User: The target is a SnoaL-like domain protein from Microbacteriaceae.

Target sequence: MATTETYDIYDAATVPPVVAQYMVAQGDGTDPETIAQAFTSDAHVNDEGIDYNGEDGVRAWLNKTVGESTYTTTLTGQRQDGPDKWTVIAHLEGDFPGGVVDLPFRFTLRGDKIAKLIIAF

Starting nanobody, numbered sequentially along the chain: QVQLAETGGGLVQPGGARTLSCAASESIDNFYILGWYRQAPGKPRELVAEITIFGNIRYGDSLKGRFTISRDNAANTVNLQMNNLAPEDTALYYCNAGLYIGVDSYEYWGQGTQVTVSS

In silico complex, binder last:
Amino acid sequence: MATTETYDIYDAATVPPVVAQYMVAQGDGTDPETIAQAFTSDAHVNDEGIDYNGEDGVRAWLNKTVGESTYTTTLTGQRQDGPDKWTVIAHLEGDFPGGVVDLPFRFTLRGDKIAKLIIAF
Amino acid sequence: QVQLAETGGGLVQPGGARTLSCAASESIDNFYILGWYRQAPGKPRELVAEITIFGNIRYGDSLKGRFTISRDNAANTVNLQMNNLAPEDTALYYCNAGLYIGVDSYEYWGQGTQVTVSS
Repeated sequence: MATTETYDIYDAATVPPVVAQYMVAQGDGTDPETIAQAFTSDAHVNDEGIDYNGEDGVRAWLNKTVGESTYTTTLTGQRQDGPDKWTVIAHLEGDFPGGVVDLPFRFTLRGDKIAKLIIAF
Repeated sequence: QVQLAETGGGLVQPGGARTLSCAASESIDNFYILGWYRQAPGKPRELVAEITIFGNIRYGDSLKGRFTISRDNAANTVNLQMNNLAPEDTALYYCNAGLYIGVDSYEYWGQGTQVTVSS
């Protein structure tokens, strides 16, 4: 059985600035320490089932992922899932199996910073 | 659209092994996530194993070490090797697959294959 959800077409002007800025910075060579400033000190990242907690965890995650990225990213979809919750759909192309995948980035914000980011189905 | 068909279930003796296979009716190359879940009578469905397109694997809390998930893009299958089976592993095992295509998301489930570990 199949379940279908539909997202709005991505428009950087309509998502919170910190979300738009993160989605550009994570793929454009921005220094990980600069990217880390977008996160709260107690932020939680779950990247494909692996948890990274707090300032040290987020920094470790950024140093690993930003420095080792081998794919290009195009932002295709968006949805507000709650007052402080946003999802962005990214289209990735690179040297992983299949070469092409779309996946969600799910944000929970606190003020103008990212308190939680889940990168998973 | 995409159909998932599980095979490999049946009766097995304690301590035995089984390989479950899930065949997809279309290419699995671009599926973000593929996995196996199980449901024993009277219990909620639980994660057994899942693997992402990037090769990251997650196992259910108590299953690591005995079960191994793999994907075979050429054969269009996702497989679950189960070792050292015990009666508490008796369940209906389901294949699961998920992907996004642009702004749409899709999730598919097989009908399940029964694994019964004799006591």

Expert: All structures and binding outcomes here are computed predictions, not measurements.

User: Where does the binder's Asn30→Phe variant land relative to the starting sequence?

Expert: Far below it in predicted binding. Asn30, in CDR1, hydrogen-bonds to the backbone of target Gly98 and Val100. Phenylalanine's ring cannot make those bonds, which may be why the variant has no reliable placement on the target.

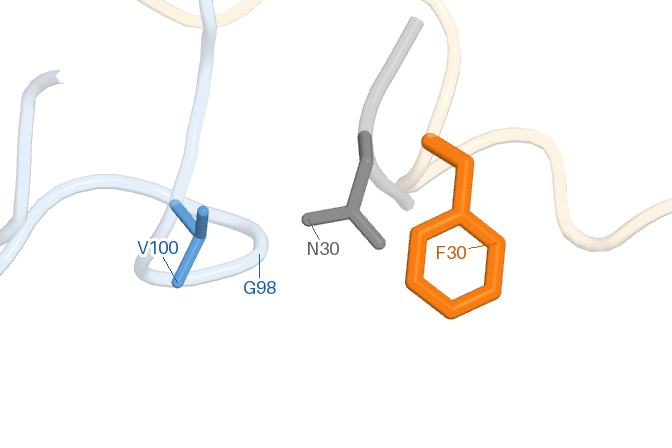
Asn30→Phe overlaid on the parent's pose, with the old side chain gray, the new one orange, and target Gly98 and Val100 blue. Throughout, dashed lines are the polar contacts of just the one model drawn; the discussion ignores those that don't recur across predictions.

User: Consider Glu107→Gln. Does it raise, lower, or preserve binding?

Expert: It sharply lowers predicted binding, leaving the pose uncertain. This CDR3 residue pairs its backbone with that of target Thr3. Glutamine could do the same, so that contact does not explain the loss, though the missing charge may matter.

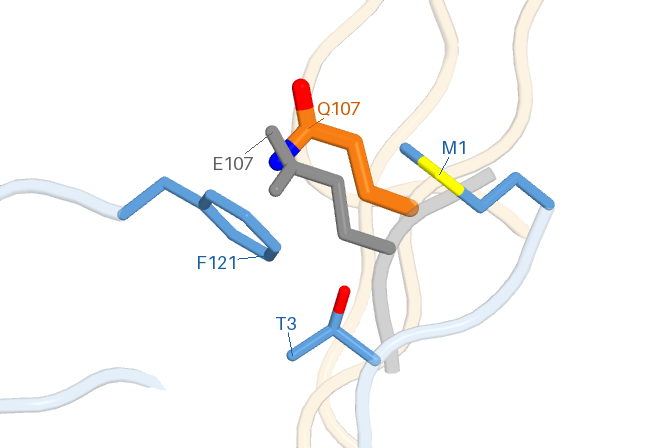
Glu107→Gln with target Met1, Thr3 and Phe121.

User: How does Leu99→Thr affect the thermodynamic favourability of binding?

Expert: It is predicted to go down. Either residue at this CDR3 position only grazes target Phe121. Elsewhere, binder Val103 gains contact with target Thr76, while framework Trp109 loses its backbone hydrogen bond to target Met1. The smaller, more polar side chain may alter how the loop sits.

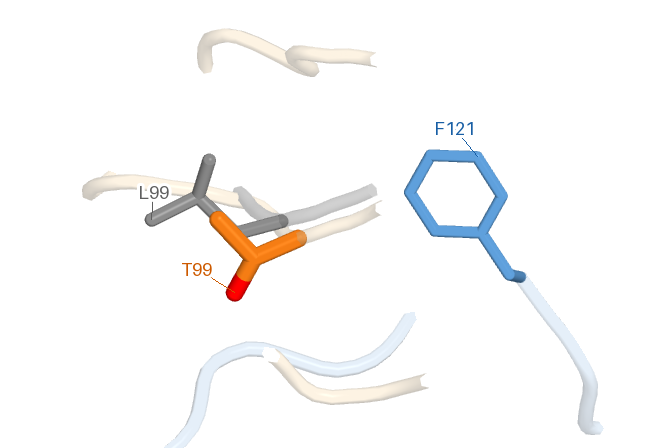
Leu99→Thr with target Phe121.

User: Where does Gly102→Ala land relative to the parent sequence?

Expert: Far below it, with no dependable complex predicted. The backbone of Gly102 in CDR3 hydrogen-bonds to target Asp102. An added methyl group could crowd that spot or disfavor a bend that glycine adopts easily.

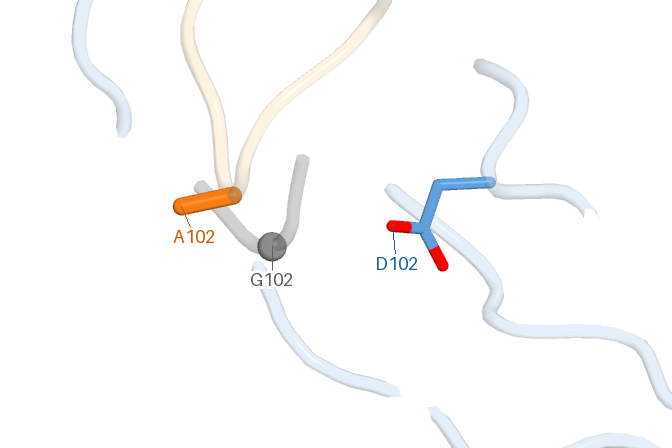
Gly102→Ala overlaid on the parent's pose, with target Asp102.

User: Does Asn56→Arg raise, lower, or preserve binding?

Expert: It greatly lowers modelled binding. Asn56 in CDR2 rests against target Glu48 and hydrogen-bonds to it. Arginine offers a complementary charge, yet no clear pose emerges, suggesting that a short polar group fits better here.

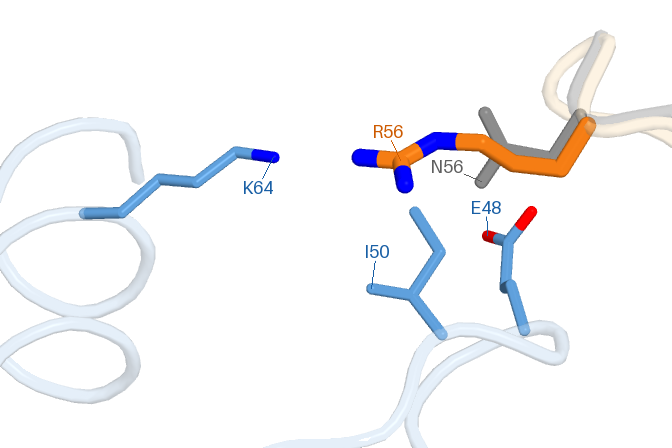
Asn56→Arg with target Glu48, Ile50 and Lys64.

User: How is the favourability of binding affected by Glu107→Asp?

Expert: It falls steeply in the prediction, and the binder's placement becomes doubtful. Aspartate keeps the charge and could still pair its backbone with target Thr3. Since glutamine also fares badly, both glutamate's reach and its charge may count.

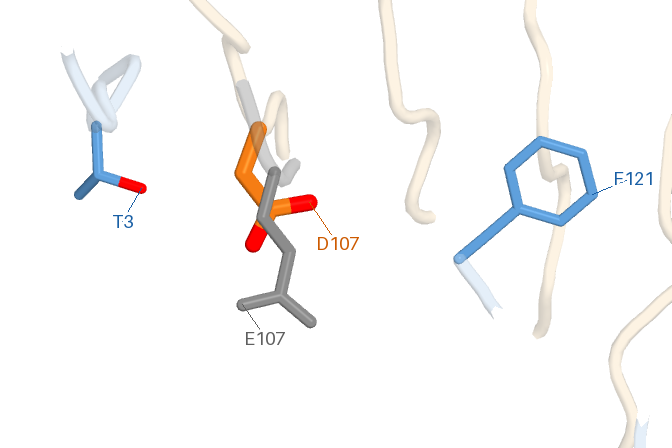
Glu107→Asp with target Thr3 and Phe121.

User: Where does the Ile33→Val variant land?

Expert: Above the parent sequence in predicted binding, so it becomes the new parent. This CDR1 side chain loses one carbon but stays hydrophobic and keeps its contact with target Phe121. Valine may fit more comfortably, though the unchanged contact does not explain the gain.

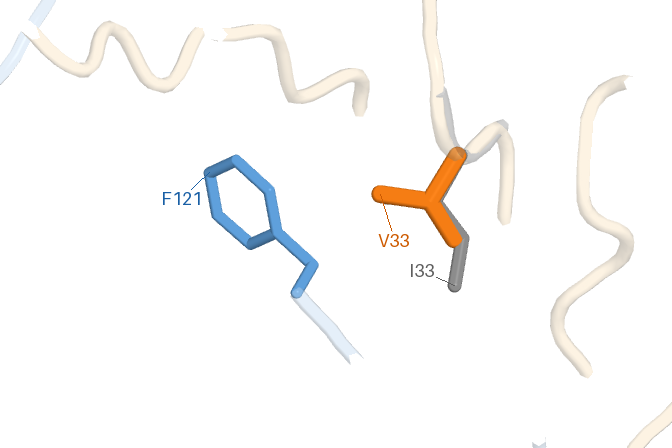
Ile33→Val with target Phe121.

User: Consider Asp29→His, with Val33 in place. What happens to binding?

Expert: It is predicted to weaken greatly. Asp29 in CDR1 lies against target Pro97, whereas the histidine variant has no trustworthy pose. The bulkier ring or the lost negative charge could be responsible.

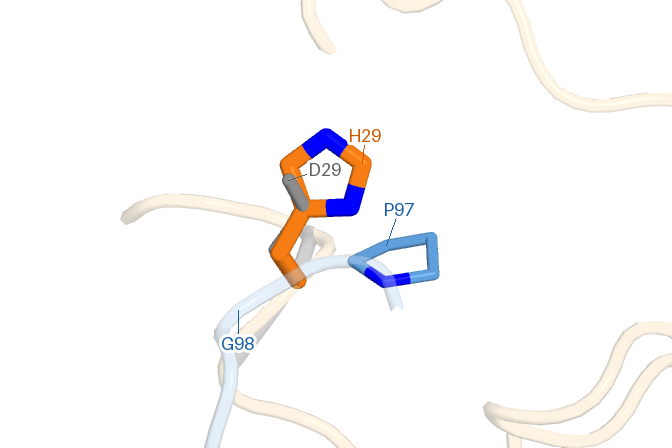
Asp29→His overlaid on the parent's pose, with target Pro97 and Gly98.

User: How does Leu99→Pro affect the favourability of binding?

Expert: It drops a long way, and no convincing complex is predicted. Leucine only brushes target Phe121, so the cause probably lies within the binder. Proline restricts the backbone and removes its amide hydrogen, which could distort CDR3.

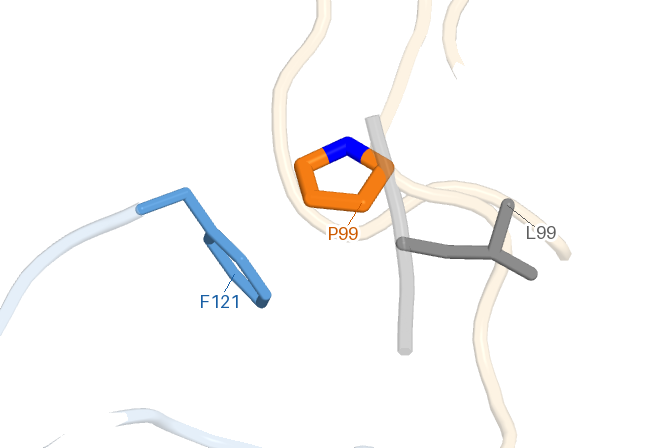
Leu99→Pro with target Phe121.

User: Where does Asp104→Gln stand against the parent sequence?

Expert: Far below it in computed binding, with the pose unresolved. Asp104 in CDR3 hydrogen-bonds to target Thr6. Glutamine can form hydrogen bonds too, but it is longer and neutral, and may not reproduce that geometry.

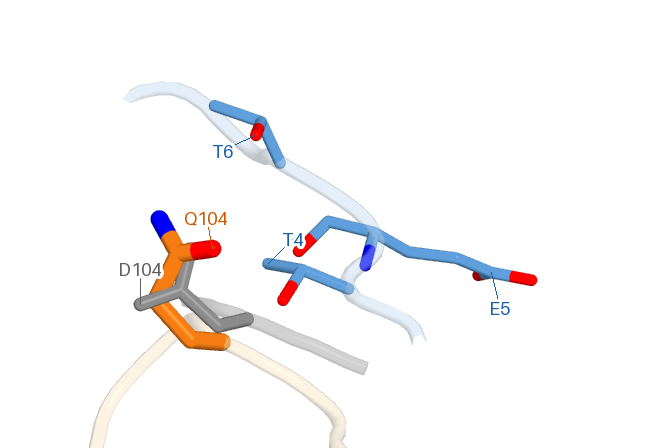
Asp104→Gln with target Thr4, Glu5 and Thr6.

User: Consider Tyr100→His. Does it raise, lower, or preserve binding?

Expert: It lowers predicted binding severely. Tyr100 in CDR3 nestles among target Tyr7, Ile89, Asp102, Pro104 and Phe121, and hydrogen-bonds to target Arg106. The variant cannot be placed reliably, plausibly because the smaller, more polar ring cannot both fill that site and reach the arginine.

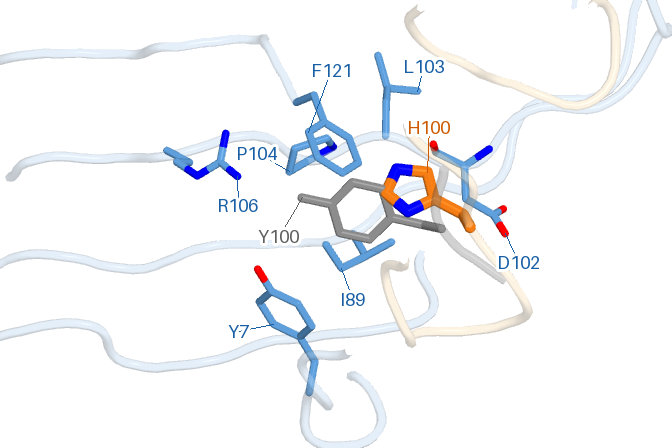
Tyr100→His overlaid on the parent's pose, with target residues including Tyr7, Ile89, Pro104, Arg106 and Phe121.

User: What does Val33→Tyr do to the favourability of binding?

Expert: It is expected to fall sharply. Valine sits against target Phe121, while tyrosine leaves the docking uncertain. Together with valine's advantage over isoleucine, this suggests that space here is limited.

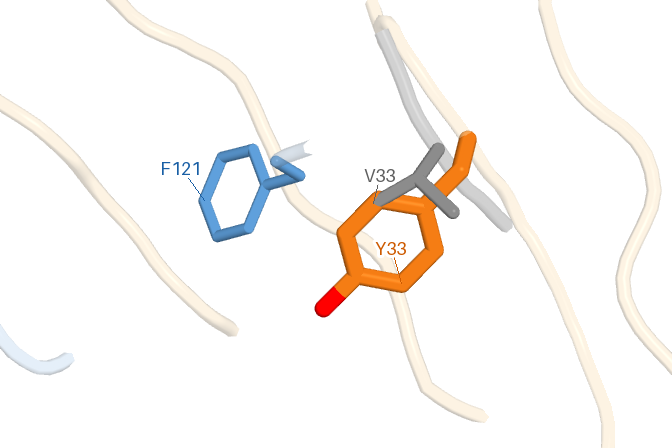
Val33→Tyr with target Phe121.

User: Where does the binder's Gly98→Gln variant land?

Expert: Far below the parent sequence in predicted binding. This CDR3 glycine skims target Phe121, but glutamine finds no lasting partner and the binder shifts. Binder Tyr32 loses target Val101 and Ala120, and binder Val33 loses target Phe121. New contacts, from binder Phe54 to target Glu48 and Leu92 and from binder Val103 to target Glu5, apparently do not compensate. The added side chain may displace CDR1.

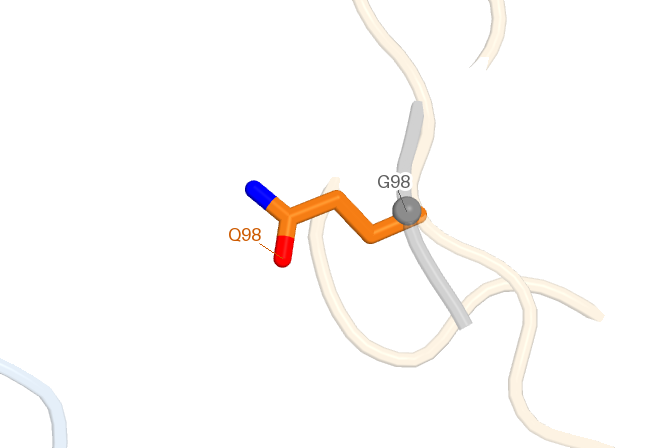
Gly98→Gln with the parent overlaid on the variant's pose and no target residue near enough to draw.

User: Does Asp104→Tyr raise, lower, or preserve binding?

Expert: It greatly lowers expected binding and gives no well-defined complex. A large aromatic ring is probably a poor substitute for the compact carboxylate that hydrogen-bonds to target Thr6.

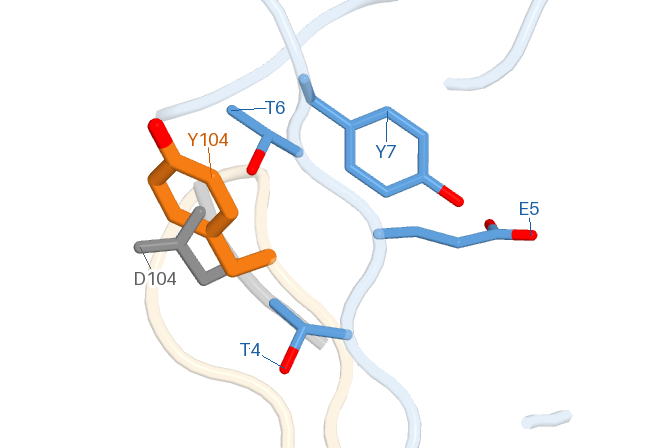
Asp104→Tyr overlaid on the parent's pose, with target Thr4, Glu5, Thr6 and Tyr7.

User: How is the favourability of binding affected by Tyr32→Leu?

Expert: It goes down in the prediction. Tyr32 in CDR1 hydrogen-bonds to target Glu48 and presses against it and target Val101, Leu103, Ala120 and Phe121. Leucine keeps Leu103 and Phe121 and adds target Pro104, but has no hydroxyl for Glu48.

Elsewhere, binder Asp29 and Ile53 lose target Pro97, and binder Phe54 trades target Val101 for Glu48. Binder Tyr100 gains a hydrogen bond to target Tyr7, and binder Val103 reaches target Thr76. Leucine seems to do only part of tyrosine's job.

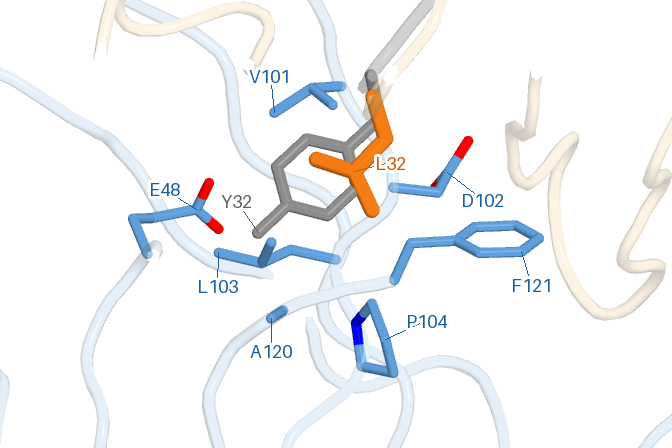
Tyr32→Leu with target residues including Glu48, Val101, Leu103, Pro104 and Phe121.

User: Where does Leu99→Ser land relative to the parent sequence?

Expert: Far below it in modelled binding. Serine keeps the same glancing contact with target Phe121, so the interface offers no explanation. With threonine and proline also losing ground, leucine's hydrophobic bulk may support the binder's own loop.

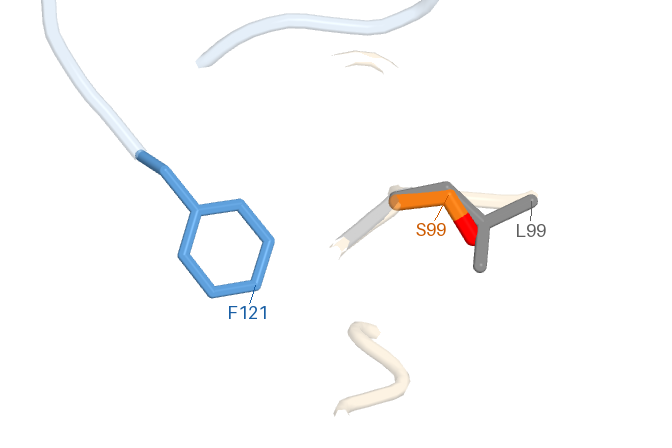
Leu99→Ser with target Phe121.

User: Consider Asp104→Val. What happens to binding?

Expert: Predicted binding is much weaker, with no credible pose. Valine's side chain cannot hydrogen-bond to target Thr6. Amide, aromatic and aliphatic replacements all fare badly, pointing to a preference for a short, acidic residue.

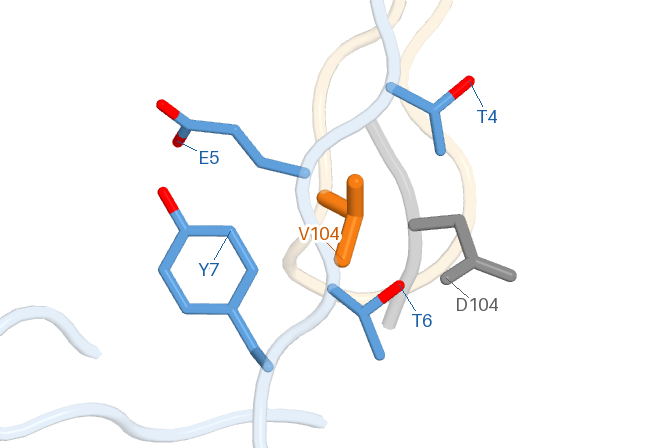
Asp104→Val overlaid on the parent's pose, with target Thr4, Glu5, Thr6 and Tyr7.

User: How does Ser105→Lys affect the favourability of binding?

Expert: It is predicted to go up, and this variant becomes the parent sequence. Both residues pair the CDR3 backbone with that of target Glu5. Lysine gives up serine's additional hydrogen bond to that backbone, but its long side chain lies against target Glu5 and Phe121. That packing, perhaps helped by Glu5's opposite charge, appears to outweigh any repulsion from nearby target Arg106.

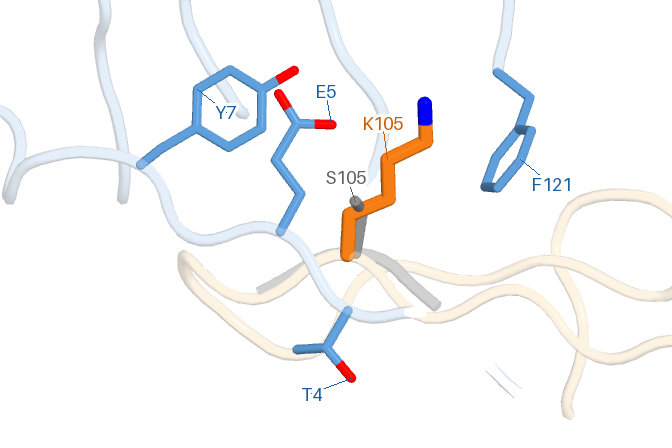
Ser105→Lys with target Thr4, Glu5, Tyr7 and Phe121.

User: Where does Ile101→Tyr land against this new parent sequence?

Expert: Far below it, and the predicted placement is unreliable. Ile101 in CDR3 makes only marginal contact with target Asp102, which hardly explains the drop. The larger ring might disturb the loop between binder Tyr100 and Gly102.

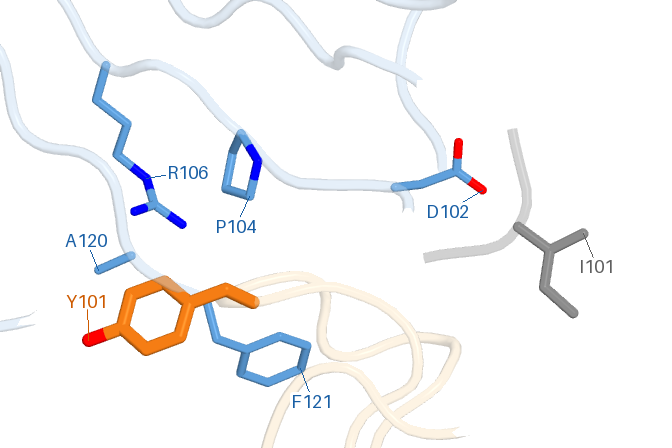
Ile101→Tyr overlaid on the parent's pose, with target Asp102, Pro104, Arg106, Ala120 and Phe121.

User: Which design is best overall?

Expert: The one carrying the mutations Ile33→Val and Ser105→Lys. It has a confidently modelled interface and is predicted to bind far better than the starting nanobody.

Final sequence: QVQLAETGGGLVQPGGARTLSCAASESIDNFYVLGWYRQAPGKPRELVAEITIFGNIRYGDSLKGRFTISRDNAANTVNLQMNNLAPEDTALYYCNAGLYIGVDKYEYWGQGTQVTVSS

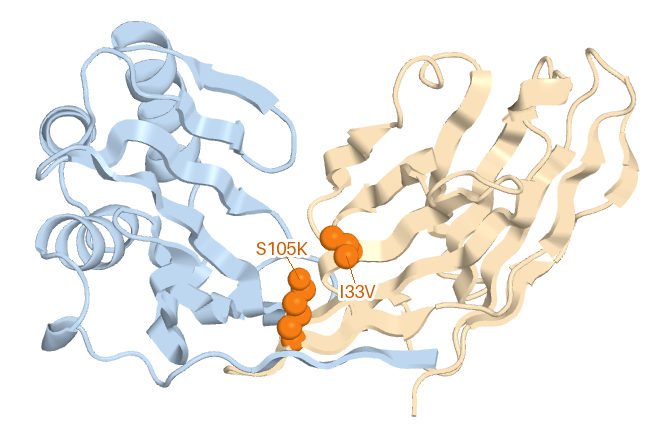
The whole final complex, with the target pale blue, the binder pale orange, and the side chains from Ile33→Val and Ser105→Lys as orange spheres.

User: What does this target want from a binder?

Expert: The predictions favor a CDR3 that runs along the target's N-terminal stretch, with binder Val103, Lys105 and Glu107 pairing backbones with target Tyr7, Glu5 and Thr3. They favor tyrosines at binder positions 32 and 100, which combine broad packing with hydrogen bonds to target Glu48 and Arg106, respectively. In CDR2, the short, polar Thr52 and Asn56 also engage Glu48, while the hydrophobic Ile53 and Phe54 cover target Phe96 and Val101, although only Asn56 is varied among these.

Beside target Phe121, the preferred binder residues are a small hydrophobic valine at 33 and a long lysine at 105. The predictions also favor keeping the binder's acidic Asp29, Asp104 and Glu107, and its Leu99 despite little target contact. They disfavor side chains at binder Gly98 and Gly102, large rings at positions 30, 33 and 101, and arginine at 56, even with an acidic target residue beside it.